# Shaping a minibinder against a bacterial Ig domain

The target is an Ig domain-containing protein from the Rhizobium/Agrobacterium group, and the sequence used here may be a single domain of it.

Target sequence: MTPFAVTYGGNRFAWSTRESVLVMPDVAGGSGRYVYALATATPLPAGLSFNSATGVFSGHVQVAGDFQFSILVWDSATGAMTTAVARIVVVK

The binding site spans strands and their adjoining loops. On the target's strands, the small A37 lies among the larger hydrophobic V35, L72, W74 and M81. Its loops contribute A39 to A41 and S76 to T78.

The starting design is a helical minibinder of 89 residues: QLSKAEKKIKSILKRAQKTGLYLEGIQEAIKEIKKNIKEVSPAVVAEVFAAAVGAFELAKKKGASKEEIEAYEKALKELRELMEEVRKQ

Modelled complex:
Amino acid sequence: MTPFAVTYGGNRFAWSTRESVLVMPDVAGGSGRYVYALATATPLPAGLSFNSATGVFSGHVQVAGDFQFSILVWDSATGAMTTAVARIVVVK
Amino acid sequence: QLSKAEKKIKSILKRAQKTGLYLEGIQEAIKEIKKNIKEVSPAVVAEVFAAAVGAFELAKKKGASKEEIEAYEKALKELRELMEEVRKQ
């Protein structure tokens, strides 16, 4: 059984407030049956959505900022669990 | 499609976020999961666990008391056990 790994590191570094964001995880190993959940206490900025089935952040963020999110990733078939960090930088 | 229990759990978490009473909300959510274990999906249990992780990290940054830290550790242990239970259903 190989441990699984999740990273958000393959995405663009920065996004414009004039465009839609699309930030996706890369997953290696595991069963392929993952549950994603935000492990950050603060709410998402307006316009940004998170999909718990795919781990994808998407939407139109109209406020500039340097946002960092912790994501729990759980392989519900094996019980294995890891966390990942997504950094989403939005500029005017 | 969310069950009645799942809708209630999500509402508890939303209220906790709005009020800042994270530990109390997490403990209430755990109680609801235990009461309705067969009607709660793995995804919703994982959501409560992730919320507890985030709340615990915030509490530590704000200088949480020893009692508060111990309560979060207990809650996270209970949630790990519940996650094992729901994934094996």

The binder meets the site mainly through helix 3, with support from helices 1 and 4. All structures and binding outcomes here are computed predictions, and none comes from an experiment. Each candidate makes its substitutions in the top-ranked binder so far, the running best, and is compared with it.

## Helix 3 and the hydrophobic strands

What happens with P42Y and E47F? The candidate ranks far worse than the starting design. Binder P42 originally rests against target W74, while binder E47 only grazes target A37. With aromatic rings at both positions, the binder can no longer be placed reliably. The added bulk may be hard to accommodate, though either substitution could be responsible.

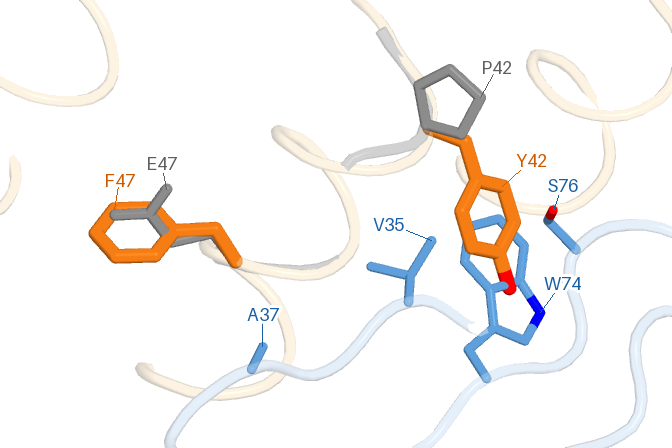
P42Y and E47F are overlaid on the earlier pose near target V35, A37, W74 and S76, with old side chains gray, new ones orange and target residues blue. Each close-up shows one of several predicted models, with close polar atoms joined by dashes; the text follows the consensus of the predictions, so the two can differ.

How do Y22H and F49W fare? They are strongly disfavored by the calculation. Binder F49 sits against target L72 and M81, whereas Y22, on binder helix 2, scarcely reaches target A41. The new complex is too uncertain to show contacts, but tryptophan may be too large for the space that phenylalanine fills.

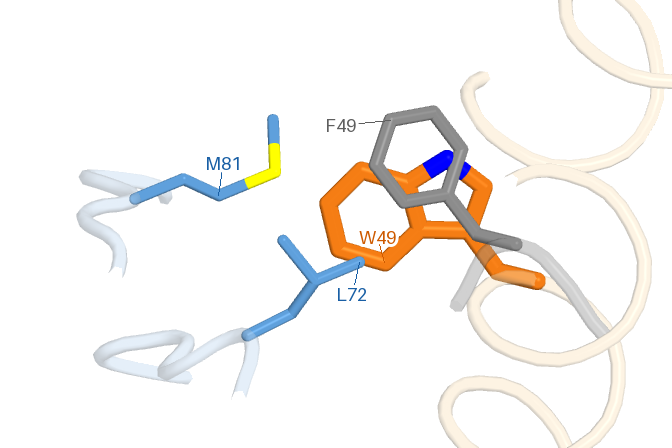
F49W is shown beside target L72 and M81.

What do A46T and M83F do together? They are expected to reduce affinity greatly. Binder A46 and M83 both lean on target W74, and M83 also meets target M81. No dependable arrangement emerges afterward. Threonine's polar, branched side chain suits a helix less well than alanine, and a rigid phenyl ring may adapt less easily than methionine.

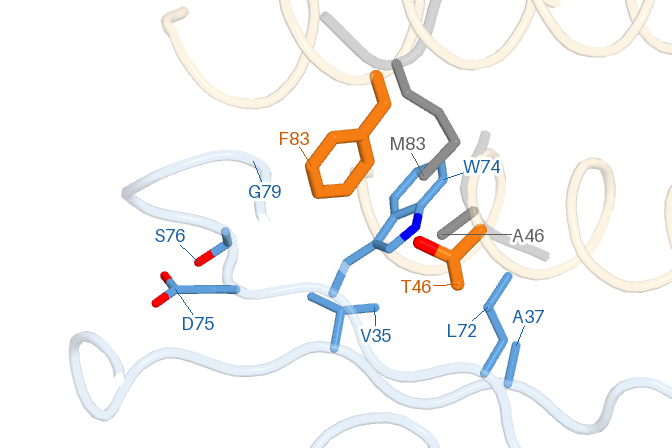
A46T and M83F appear with target V35, A37, L72, W74 and G79.

What comes of the valines in A50V and A55V? This candidate ranks far worse. Binder A50 nestles among target A37, A39 and L72, while binder A55 just brushes target A41. The variant has no clear binding position. Since A50 is the more closely engaged, crowding there is a plausible cause.

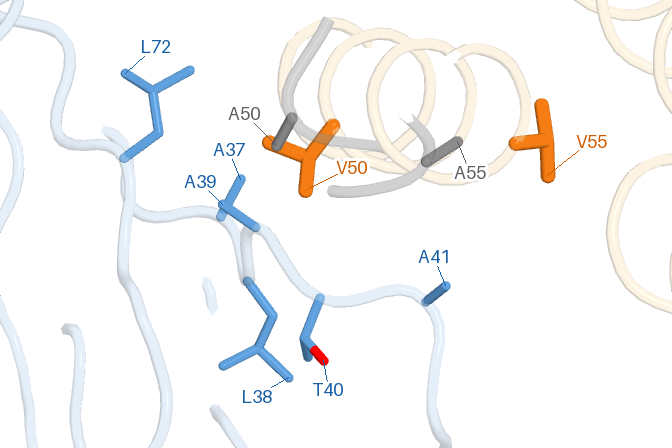
A50V and A55V are drawn with target A37 through A41 and L72.

## The interface around target A37 to A41

How does the calculation treat Y22L with E47I? It disfavors the pair heavily. Binder Y22 and E47 make only glancing contact with target A41 and A37, respectively, yet their hydrophobic replacements leave the docking uncertain. Such light original contacts do not explain so large a drop.

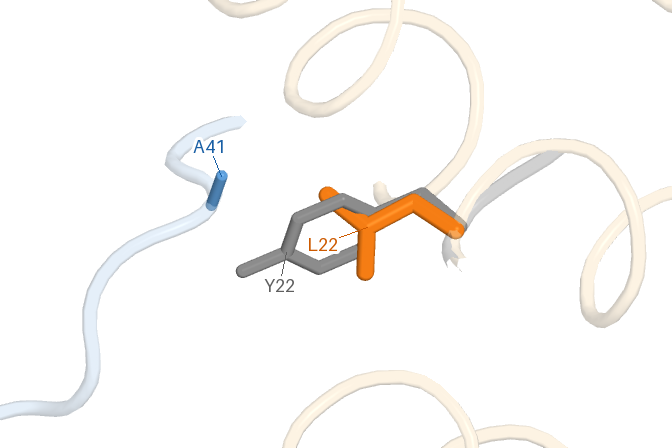
Y22L is overlaid on the earlier pose beside target A41.

What follows from Y22A and G54P? The ranking is about the same, so the starting design remains the running best. Binder Y22 skims target A41, binder G54 skims target A39 to A41, and neither replacement keeps a steady contact. Binder F49 gains target W74, while binder Q17, P42 and V53 lose their packing against target P43, W74 and A39, respectively. Proline usually disturbs a helix, and the contacts do not reveal why it is tolerated here.

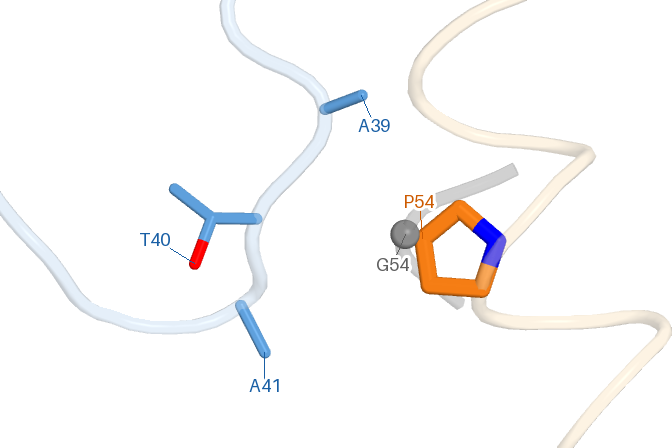
G54P is shown with target A39, T40 and A41.

## The surface around target W74 and A37

Where do A46H and A55V leave the design? It ranks far worse. The methyl group of binder A46, which touches target W74, gives way to a polar ring, and no trustworthy placement results. Histidine may suit this hydrophobic surface poorly. However, A55V, near target A41, also belongs to an earlier disfavored pair and could contribute.

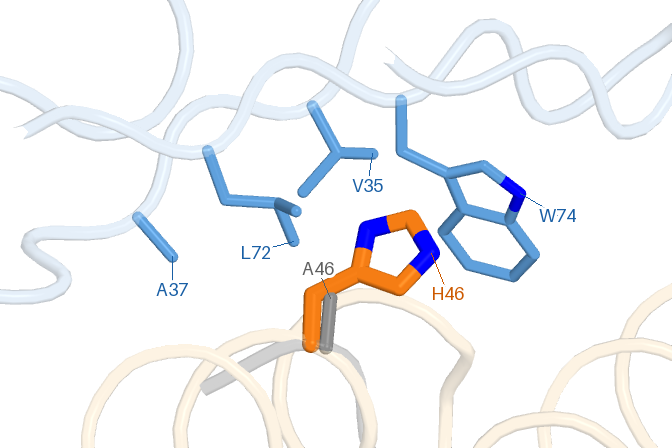
A46H is overlaid on the earlier pose among target V35, A37, L72 and W74.

What is the effect of A46M with R87E? The pair is expected to reduce affinity. Binder A46 and R87 both contact target W74. The arginine also lies against target S76 and G79 and hydrogen-bonds to the backbone of target A77 and T78. The new contacts cannot be read with confidence, but glutamate is shorter and cannot donate those bonds, a loss that may mask whatever methionine does.

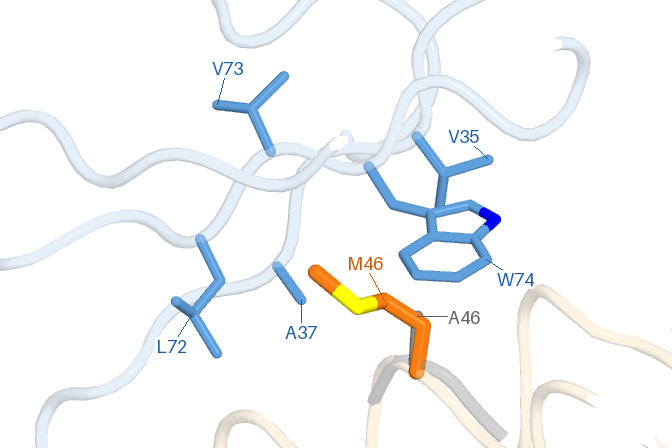
A46M appears with target V35, A37, L72, V73 and W74.

How do E47A and A50E compare with the running best? They rank far worse. Binder E47 is only marginally in touch with target A37, but binder A50 fits closely against target A37, A39 and L72. The altered binder finds no convincing position, perhaps because burying a larger, charged side chain in that nonpolar spot is costly.

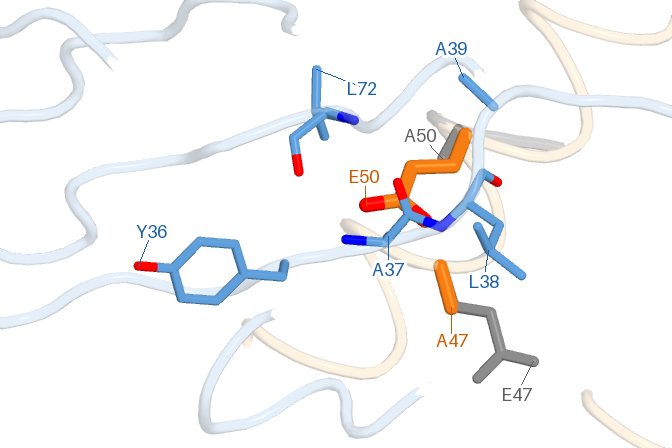
A50E and E47A are overlaid on the earlier pose near target Y36 through A39 and L72.

What happens with A43T and A46L? They are expected to enhance affinity, and this candidate becomes the running best. Binder T43 settles against target V35, which alanine hardly reaches. Binder L46 keeps the contact with target W74 and extends to V35, Y36 and A37, although binder R87 loses its hydrogen bond to target T78. Leucine appears to fill hydrophobic space that alanine leaves open, but the gain belongs to the pair.

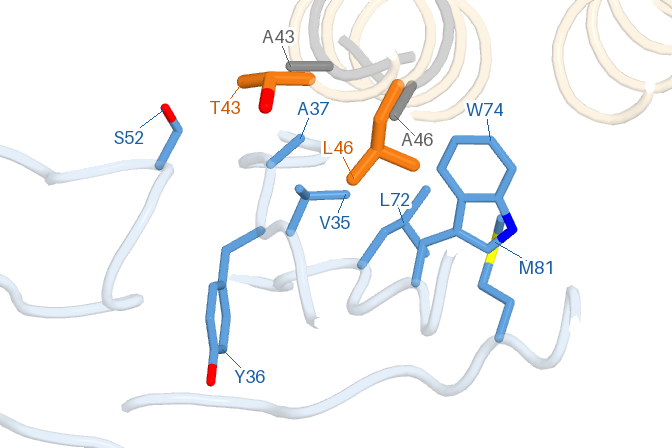
A46L and A43T are shown with target V35, Y36, A37, L72 and W74.

With T43 and L46 now in the binder, what do A50I and E84L do? They are strongly disfavored by the calculation. Binder A50 sits snugly against target A37, A39 and L72, while binder E84 merely grazes target G79. The variant's placement is unresolved. Valine, glutamate and isoleucine at position 50 all accompany large drops, suggesting a size limit, although each comes with another substitution.

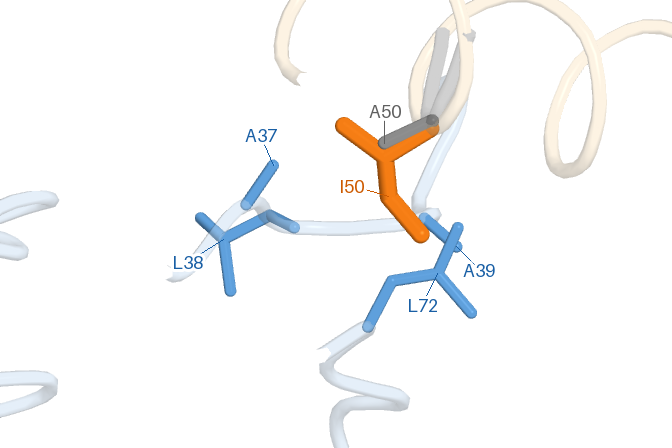
A50I is overlaid on the earlier pose beside target A37, L38, A39 and L72.

How do F49P and V86I fare? The candidate ranks worse. At binder position 49, proline keeps the contact with target L72 but gives up M81, and position 86 loses its faint touch on target W74. Elsewhere, binder L46 gains target L72 and binder R87 gains packing against target T78, while binder Q17 parts from target P43. Removing the phenyl ring and putting proline inside helix 3 may outweigh those gains.

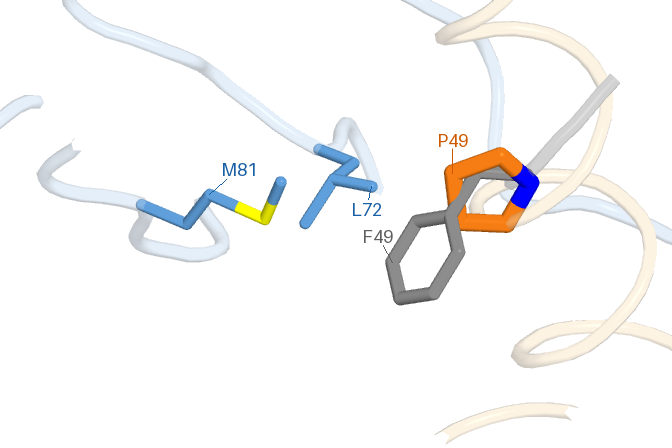
F49P is drawn with target L72 and M81.

What results from L46S with E47A? The pair is expected to reduce affinity sharply. Binder L46 covers target V35, Y36, A37 and W74, whereas binder E47 only brushes target A37 and S52. The new complex has no reliable arrangement. Small, polar serine probably cannot replace leucine's hydrophobic packing, though E47A, also present in an earlier large drop, may share the responsibility.

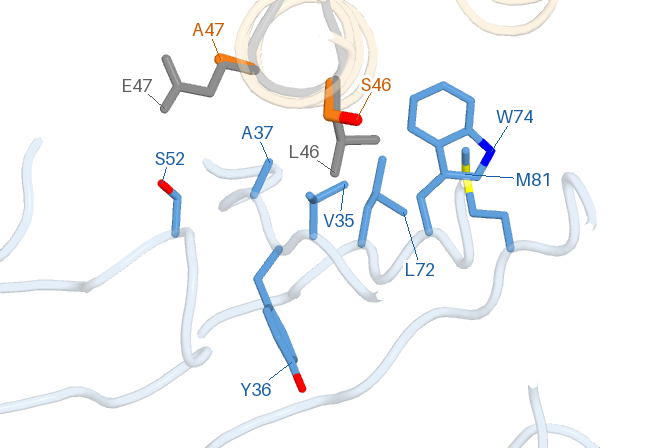
L46S and E47A are overlaid on the earlier pose near target V35, Y36, A37, S52 and W74.

## The target's loops and the binder's supporting positions

Where do V45I and G54A take the design? It is favored by the calculation and becomes the running best. Binder I45 reaches target W74, where valine has no lasting contact. Binder A54 rests against target A39, T40 and A41, which glycine only skims. Binder P42 also gains target S76, while binder Q17 loses packing against target P43, and binder Y22 and L58 lose it against target A41. Each substitution adds one carbon and may fill a small gap, and alanine may also steady the helix, but their contributions cannot be separated.

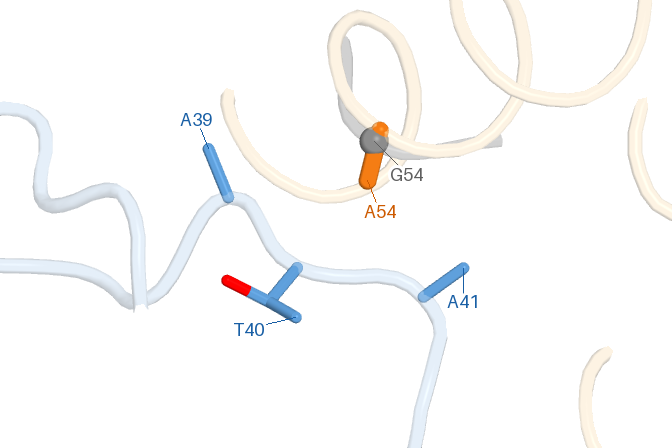
G54A appears beside target A39, T40 and A41.

With I45 and A54 carried forward, what is the effect of V53I and A54L? This candidate ranks far worse. Binder V53 lightly touches target A39 and L72, and isoleucine grazes only L72. Binder L54 keeps target T40 and A41 but loses A39. Although binder R87 gains packing against target T78, binder P42 loses target S76 and binder A50 loses target A37. The larger side chains may prop helix 3 away from the surface.

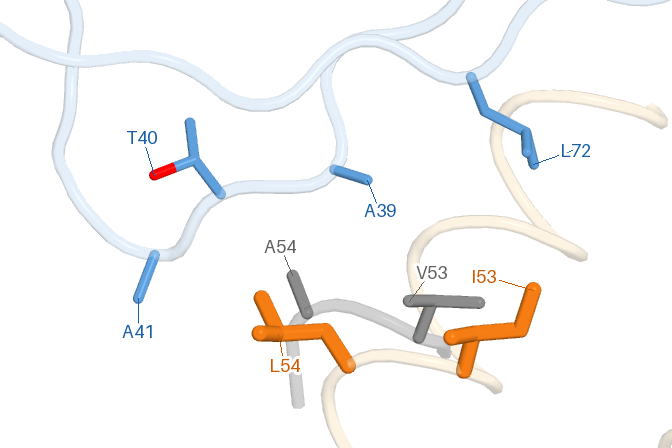
A54L and V53I are shown with target A39, T40, A41 and L72.

What do S11A and P42Q change? Predicted affinity is essentially level, and neither substitution is kept. Position 11, on binder helix 1, makes no consistent target contact with either side chain. Binder Q42 lies against target W74 as proline does, and trades packing against target S76 for a hydrogen bond to it. That bond may simply compensate for the packing it replaces.

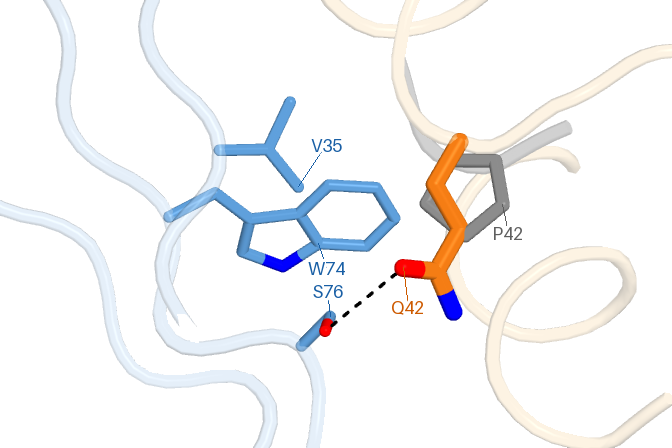
P42Q is drawn with target V35, W74 and S76.

How does the calculation treat V48A with L79I? The candidate ranks better and becomes the running best. Neither position 48 on binder helix 3 nor position 79 on binder helix 4 holds a steady contact with the target, before or after, so the contacts do not explain the gain. An adjustment in how the binder's helices fit together is one possibility.

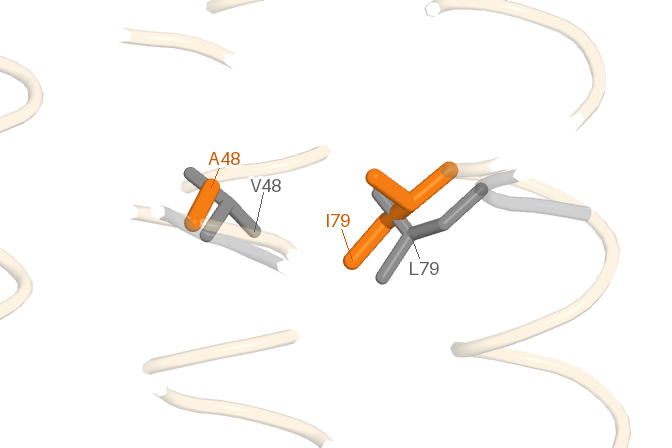
V48A and L79I are shown within the binder, with no target residue near enough to be drawn.

## The whole interface

This last candidate is the overall best and ranks far better than the starting design, with a confidently predicted interface. It carries A43T, V45I, A46L, V48A, G54A and L79I.

Final sequence: QLSKAEKKIKSILKRAQKTGLYLEGIQEAIKEIKKNIKEVSPTVILEAFAAAVAAFELAKKKGASKEEIEAYEKALKEIRELMEEVRKQ

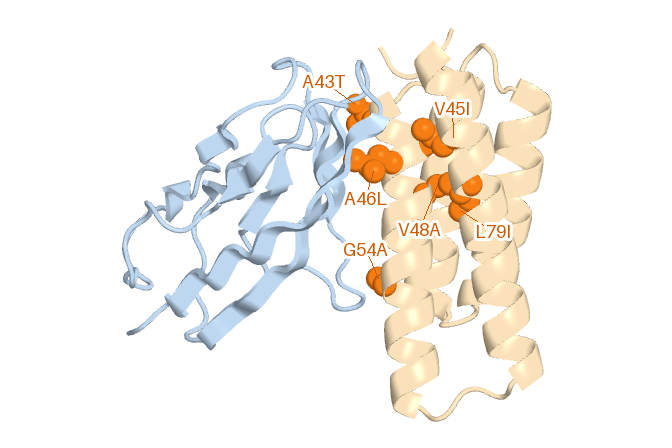
The final complex is shown with the target pale blue, the binder pale orange and the side chains that differ from the start as orange spheres.

The predictions favor a hydrophobic face on binder helix 3 with side chains sized to the surface beneath them. Leucine at position 46 spans target V35, Y36, A37, L72 and W74. Binder P42 and I45 add packing around target W74, and binder F49 covers target L72 and M81. Where the helix passes close to target A37 and A39 to A41, alanine is favored at positions 50 and 54.

The other helices complete the modelled interface. Binder M83 lays a flexible hydrophobic chain against target W74 and M81, and the long binder R87 runs along target W74 and the adjoining loop, hydrogen-bonding to the backbone of target A77. Binder Q17 supplies another hydrogen bond, to the backbone of target A41.

The predictions disfavor candidates with side chains larger than alanine at binder position 50, leucine at 54, polar residues at 46, tryptophan or proline at 49, phenylalanine at 83 or glutamate at 87. Every candidate that replaces binder E47 also ranks far worse, despite its light contact. Because all the substitutions come in pairs, each of these single-position preferences remains an inference.